# Side-chain replacements in a nanobody against a Sorangium glycogen-binding domain protein

The target was an AMP-activated protein kinase glycogen-binding domain-containing protein from Sorangium. The modelled site spanned strands carrying phenylalanines and arginines, along with neighbouring proline-containing loops.

Target sequence: MKRIKLKLHSDEYHLSAVGFLFEAPAPAADPEGVKPFSIRNTVFPEFDLEPGNYVFRFRIRNGSGKFQLFAFDPKTNQSTRAEYDTASGADGLTFRFTVAP

Starting nanobody (VHH): QVQLVESGGGLVQAGGSLRLSCAASGSVFSIDAMGWYRQAPGKQRELVAAITRDDFAYYADSVKGRFTISRDNAKNTVYLQMNSLKPGDTAVYYCNLVRRVRTKFEHYWGQGTQVTVSS

Here is the predicted structure of the unmutated complex.
């Protein structure tokens, strides 16, 4: 298990991302591999994740335009970053990251 | 402690519809998502649909466009409207409730309700 921190950054203060985090390539048959999640601007939730490849499949709410998602390991300060520029209520978005051994 | 009670299963002809309900009771604070899994004989349990407290819904590809998940937060209840049913949808359907406790997730399960789709 690794402690991973997620962050959303947007100039749209109320913009949030809502969806499910799961280990790639597809939601596991084991229900514990599918995690409901929402990320709000300025809130940095942490997860205990096994090493592996992850997909956060999501939509945005309460805003539109540019935003960034980050996944980092606080111990190593290594991170994955993705940038988005989307319409309000956009669906079918993905954020992919890897948790190293 | 959380208890989940499913209802609405049964026997239906192909092309028909059923509506499943699942009510949560007990310590139902901090619900992050509710959803439906199914298991056919000899197969692994699979996610059918899930919905977050913020109304984000996820559907398995095999049911997209045919099934609709919805929730009533006041009643801590989730529904699955199943339309255009196929024999391949035959399974026991299990309600699932997920809540986040710090950095981990807790899962609770119902007893299951049988759905049988005849050709």
């Amino acid at each position: 298990m690794k402690r991973i921190k997620l962050k959303l950054h947007s100039d749209e203060y109320h913009l949030s991302a809502v969806g499910f985090l799961f280990e790639a390539p597809a939601p596991a048959a084991d229900p514990e591999g599918v995690k409901p999640f929402s990320i709000r601007n300025t809130v940095f939730p942490e997860f205990d994740l096994e090493p592996g490849n992850y997909v956060f499949r999501f939509r945005i709410r309460n805003g539109s335009g540019k935003f960034q998602l980050f996944a980092f390991d606080p111990k190593t300060n290594q991170s994955t970053r993705a940038e988005y520029d989307t319409a309000s209520g956009a669906d079918g978005l993905t954020f992919r990251f890897t948790v190293a051994p | 402690q959380v208890q989940l009670v499913e209802s609405g299963g049964g026997l239906v002809q192909a092309g028909g519809s059923l509506r499943l309900s699942c009510a949560a009771s007990g310590s139902v604070f901090s619900i992050d998502a509710m959803g439906w899994y199914r298991q056919a004989p000899g197969k692994q349990r699979e996610l059918v649909a899930a919905i977050t407290r913020d109304d984000f819904a996820y559907y398995a590809d095999s049911v997209k466009g045919r099934f609709t998940i919805s929730r009533d937060n006041a009643k801590n209840t989730v529904y699955l409207q199943m339309n255009s049913l196929k024999p391949g949808d035959t399974a026991v359907y299990y309600c699932n409730l997920v809540r986040r406790v710090r950095t981990k997730f807790e899962h609770y399960w119902g007893q299951g309700t049988q759905v049988t789709v005849s050709s």

Numbering is sequential along each chain. All structures and binding effects were computed and would need experimental confirmation. Each trial compared a nanobody variant with the parent sequence, the best design up to that point.

## Trial 1: T52I

The T52I variant was predicted to bind more tightly than the parent sequence. In CDR2, threonine had rested against target F20, whereas isoleucine also reached V18 and P36. The larger, nonpolar side chain probably suited this hydrophobic patch. Nearby, binder D55 gained a salt bridge to target R61, although binder R53 also approached that like charge. The replacement was carried forward.

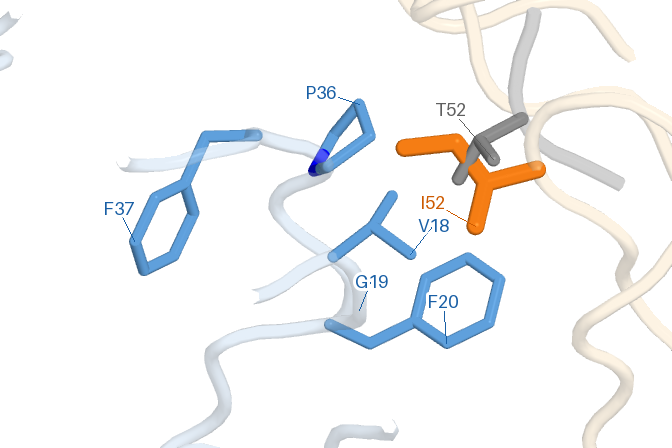
T52I beside target V18, F20 and P36, with the old side chain gray, the new one orange and target residues blue. Throughout, dashed lines are the polar contacts of just the one model drawn; the text counts only contacts that most of the models share.

## Trial 2: A33V

Under A33V, predicted binding was worse. This CDR1 valine kept alanine's contacts with target F20 and P36 and added V34, but binder L47 and Y58 both lost target P27. Branching close to the backbone may have disturbed the surrounding fit. Alanine was retained.

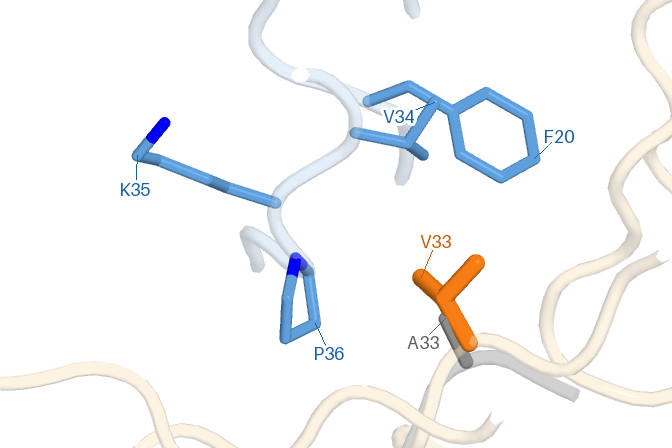
A33V with target F20, V34, K35 and P36.

## Trial 3: I31D/R53D/H107R

With I31D/R53D/H107R, computed affinity improved. In CDR1, I31 had only grazed the target, while aspartate hydrogen-bonded to target S38 and formed a salt bridge with R61. In CDR2, D53 exchanged a like-charge approach to target R61 for salt bridges with R59 and R61, which binder D55 ceased to bond with. In CDR3, R107 hydrogen-bonded to the backbone of target E32, as histidine had to that residue, but lay near the positive K35.

Charge complementarity plausibly helped, although no replacement was isolated. All three entered the parent sequence.

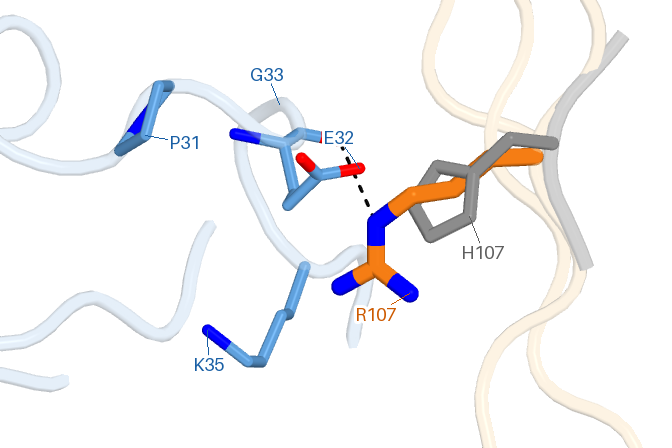
H107R with target P31, E32, G33 and K35.

## Trial 4: D31Y/I52V/T103I

Modelled binding after D31Y/I52V/T103I deteriorated sharply. Tyrosine gave up aspartate's bonds to target S38 and R61, and the shorter V52 lost target V18 and P36. In CDR3, I103 lacked threonine's side-chain and backbone hydrogen bonds to target D48. Any of these losses could have contributed, and the variant was discarded.

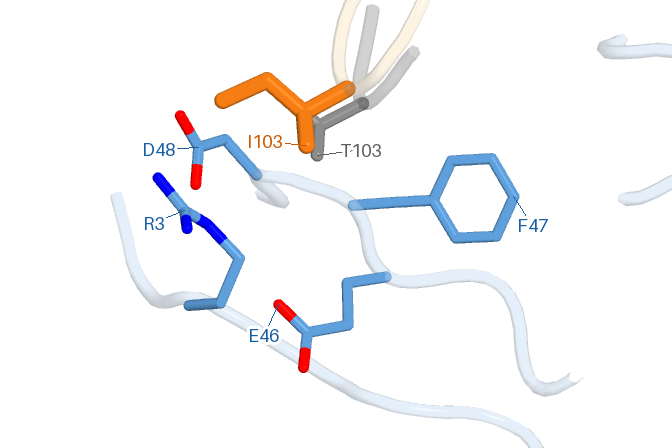
T103I with target R3, E46, F47 and D48.

## Trial 5: I51L

Versus the parent sequence, I51L was predicted to be about as good a binder. Both isomers made only glancing contact with target F20, suggesting that this CDR2 position contributed little directly. Isoleucine was kept.

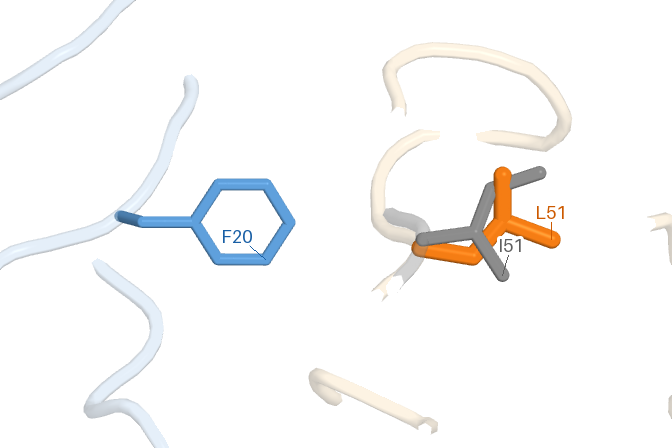
I51L near target F20.

## Trial 6: D32V/V98I/F105T

The D32V/V98I/F105T variant was predicted to bind far less tightly. In CDR1, valine lost D32's marginal contact with target P36. In CDR3, I98 added target V34 to its P36 contact, but T105 merely brushed K35, where phenylalanine had lain against K35, P36 and F47. Loss of the ring was a plausible cause, though not separable here, and binder D31 and D53 also lost salt bridges. The parent sequence stood.

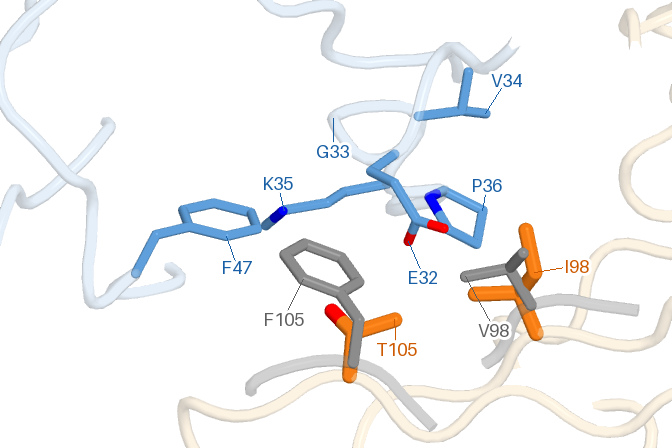
V98I and F105T with target V34, K35, P36 and F47.

## Trial 7: D53K

Under D53K, computed binding was worse. Lysine touched target V18 but forfeited the salt bridges to R59 and R61, and binder D31 lost its bonds to target S38 and R61. A new bridge from binder D55 to R61 apparently did not compensate. The result suggested that these arginines favored an acidic partner, and D53 was retained.

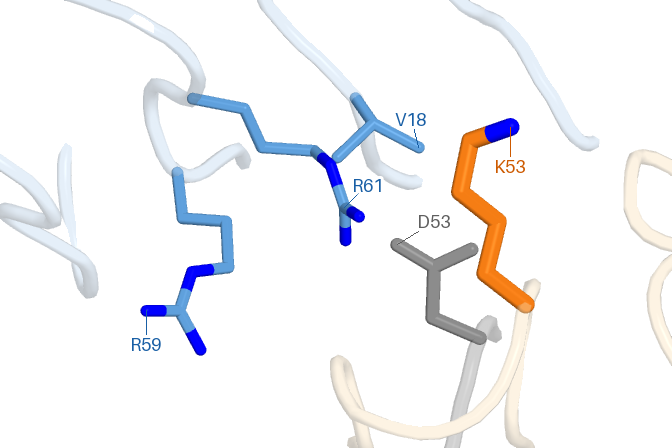
D53K with target V18, R59 and R61.

## Trial 8: Y58S

With Y58S, predicted affinity worsened. The CDR2 tyrosine had spanned target F20 and P27, while serine reached only F20. Framework residue L47 of the binder also moved from target P27 to V34. The ring probably helped hold the proline loop against the nanobody, and it was kept.

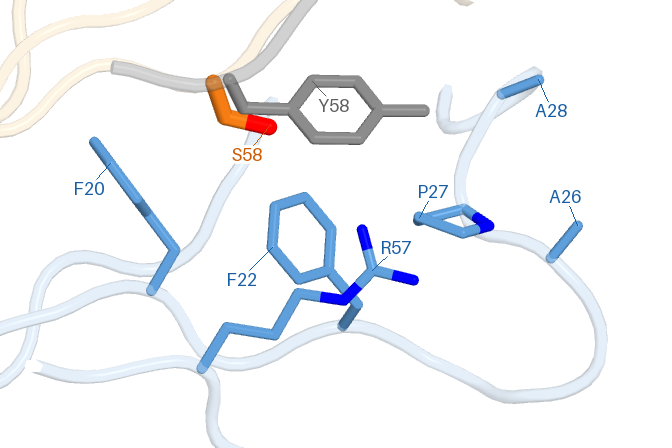
Y58S with target F20, P27 and R57.

## Trial 9: F56I/R100T/R107K

Modelled binding after F56I/R100T/R107K deteriorated greatly. In CDR2, F56 had covered target G19, F20, R57, F58 and R59, whereas isoleucine met V18, R59 and R61. In CDR3, T100 hydrogen-bonded to the target backbone at P36 instead of E46, and K107 gained a salt bridge with target E32. Binder D31 lost its polar contacts. The new bonds seemingly failed to offset the losses, and none of the replacements was kept.

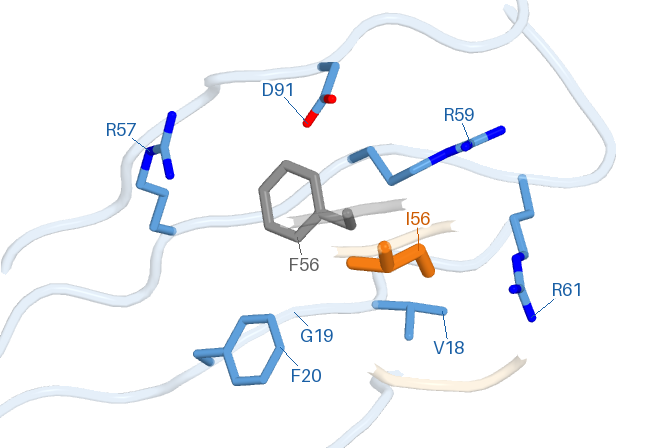
F56I with target V18, G19, F20, R57, R59 and R61.

## Trial 10: F105Q

Versus the parent sequence, F105Q was predicted to be a much weaker binder. Glutamine still touched target K35 and hydrogen-bonded to the P36 backbone, but lost F47. Binder L47 and Y58 also released target P27. A flexible amide appeared to be a poor substitute for a ring against this largely nonpolar surface, and phenylalanine stayed.

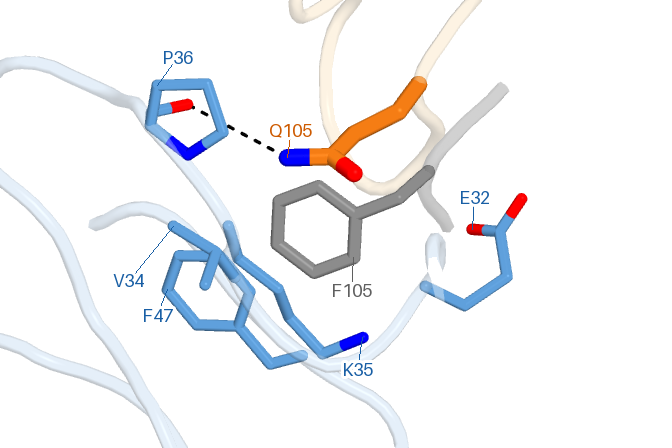
F105Q with target K35, P36 and F47.

## Trial 11: D31G/F105I/R107K

The D31G/F105I/R107K variant was predicted to bind far less tightly. Glycine removed the bonds to target S38 and R61, and I105 retained K35 but not P36 or F47. K107 traded a backbone hydrogen bond for a salt bridge with target E32. The separate effects were unresolved, though the contacts suggested that an aliphatic side chain did not reproduce the reach of F105. The variant was set aside.

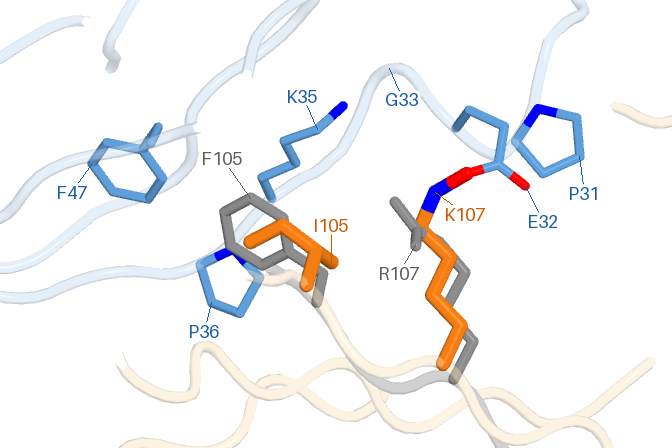
F105I and R107K with target E32, K35, P36 and F47.

## Trial 12: A33L

Under A33L, computed binding was better. Leucine kept target F20 and P36 and extended to V34 and K35, while binder I52 gained target G19. Unlike valine, leucine branches farther from the backbone, which may have let it fill this space without displacing its neighbours from target P27. The variant became the parent sequence.

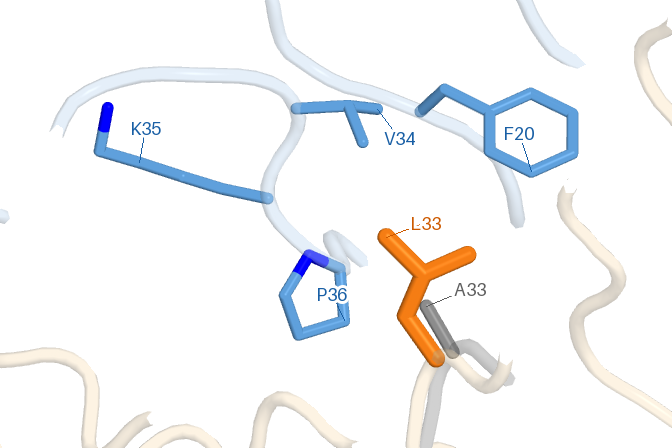
A33L with target F20, V34, K35 and P36.

## Trial 13: F56S

With F56S, predicted affinity fell steeply. Serine hydrogen-bonded to target R61 but gave up the ring's contacts with G19, F20, R57, F58 and R59. Binder D53 also lost its salt bridge to target R59. Broad packing across these strands probably mattered more than the added polar bond, and F56 was retained.

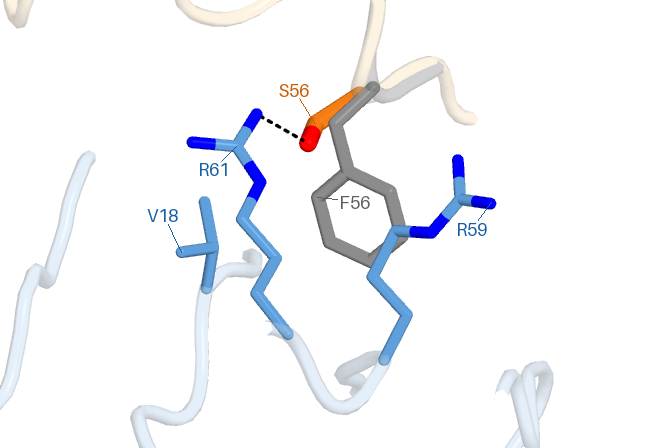
F56S with target V18, R59 and R61, the old binder laid onto the new pose.

## Trial 14: F105W

Modelled binding after F105W remained comparable. Tryptophan preserved the contacts with target K35, P36 and F47, reached L49 and hydrogen-bonded to the P36 backbone. Binder K104, however, lost its salt bridge to target D48. The site seemed to accommodate a larger ring without net benefit, so the parent sequence was unchanged.

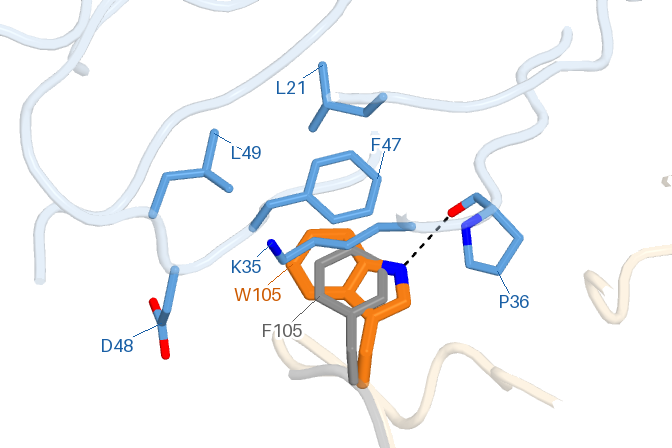
F105W with target K35, P36, F47 and L49.

## Trial 15: F105K

Versus the parent sequence, F105K was predicted to be a far weaker binder. No reliable pose emerged, so its contacts could not be assessed. Lysine presumably both removed the aromatic packing and brought a positive charge toward target K35. It was not adopted.

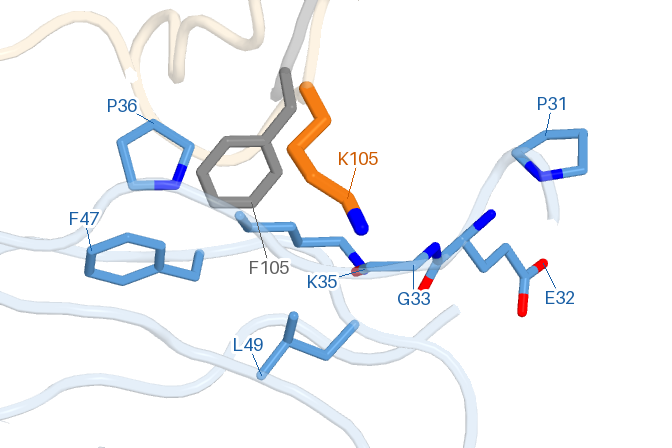
F105K laid onto the earlier design's pose, with target K35, P36 and F47.

## Trial 16: A50E

The A50E variant was predicted to bind far less tightly. This CDR2 alanine had only lightly touched target F20, and the variant could not be placed on the target with confidence. A larger, charged side chain may have been hard to bury in these nonpolar surroundings. Alanine remained.

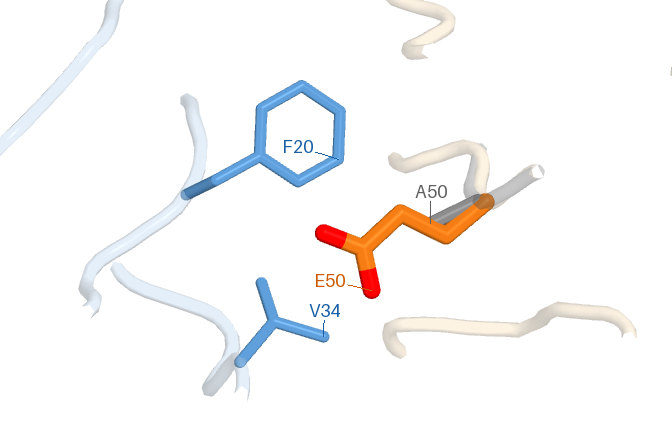
A50E laid onto the earlier design's pose, with target F20 and V34.

## Trial 17: R100D/R102K/K104R

Under R100D/R102K/K104R, all in CDR3, computed binding was much worse. D100 lost arginine's hydrogen bond to the target E46 backbone and its contact with F47. R102 had skimmed target E46, whereas K102 sat near the like-charged R40. R104 did not maintain lysine's salt bridge with target D48. The loop probably became a poorer match for this acidic stretch, though no single replacement could be blamed. The variant was discarded.

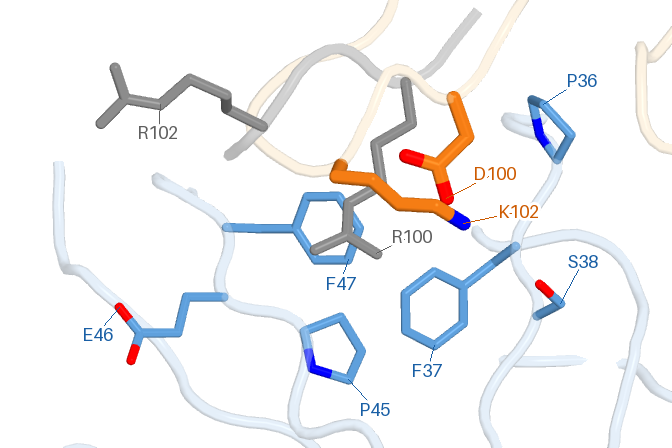
R100D and R102K with target F37, S38, E46 and F47.

## Resulting design

The best design, from trial 12, carried I31D/A33L/T52I/R53D/H107R. It was predicted to bind far better than the starting nanobody, with a confidently modelled interface.

Final sequence: QVQLVESGGGLVQAGGSLRLSCAASGSVFSDDLMGWYRQAPGKQRELVAAIIDDDFAYYADSVKGRFTISRDNAKNTVYLQMNSLKPGDTAVYYCNLVRRVRTKFERYWGQGTQVTVSS

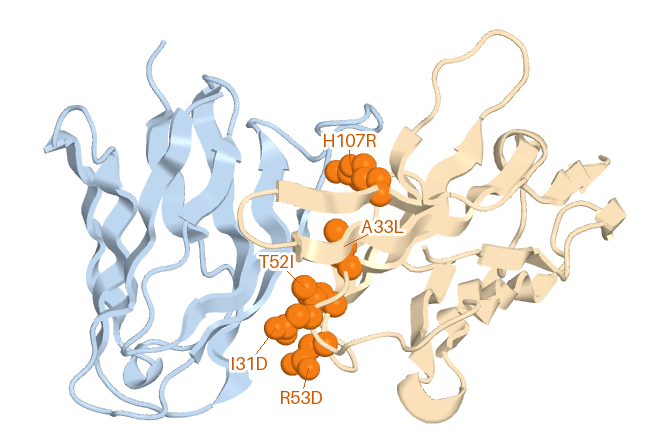
The final complex, with the target pale blue, the binder pale orange and side chains that differ from the start as orange spheres.

## What the predictions favored

The predictions favored a hydrophobic centre over target F20 and P36, supplied by binder L33 and I52. Around it they favored aromatic rings: binder F56 across target G19, F20 and R57–R59, Y58 toward target P27, and phenylalanine or tryptophan at binder position 105 against target K35, P36 and F47.

At the edges, they favored aspartate at binder position 53, facing target R59 and R61. Binder D31 near target S38 and R61, and binder R100, T103 and K104 along target E46–D48, made complementary polar contacts, but these positions, like 107, were varied only in combinations.

The predictions disfavored valine at binder position 33, glutamate at 50, lysine at 53, serine at 56 or 58, and glutamine or lysine at 105. An added hydrogen bond did not make up for a lost ring in any variant tried.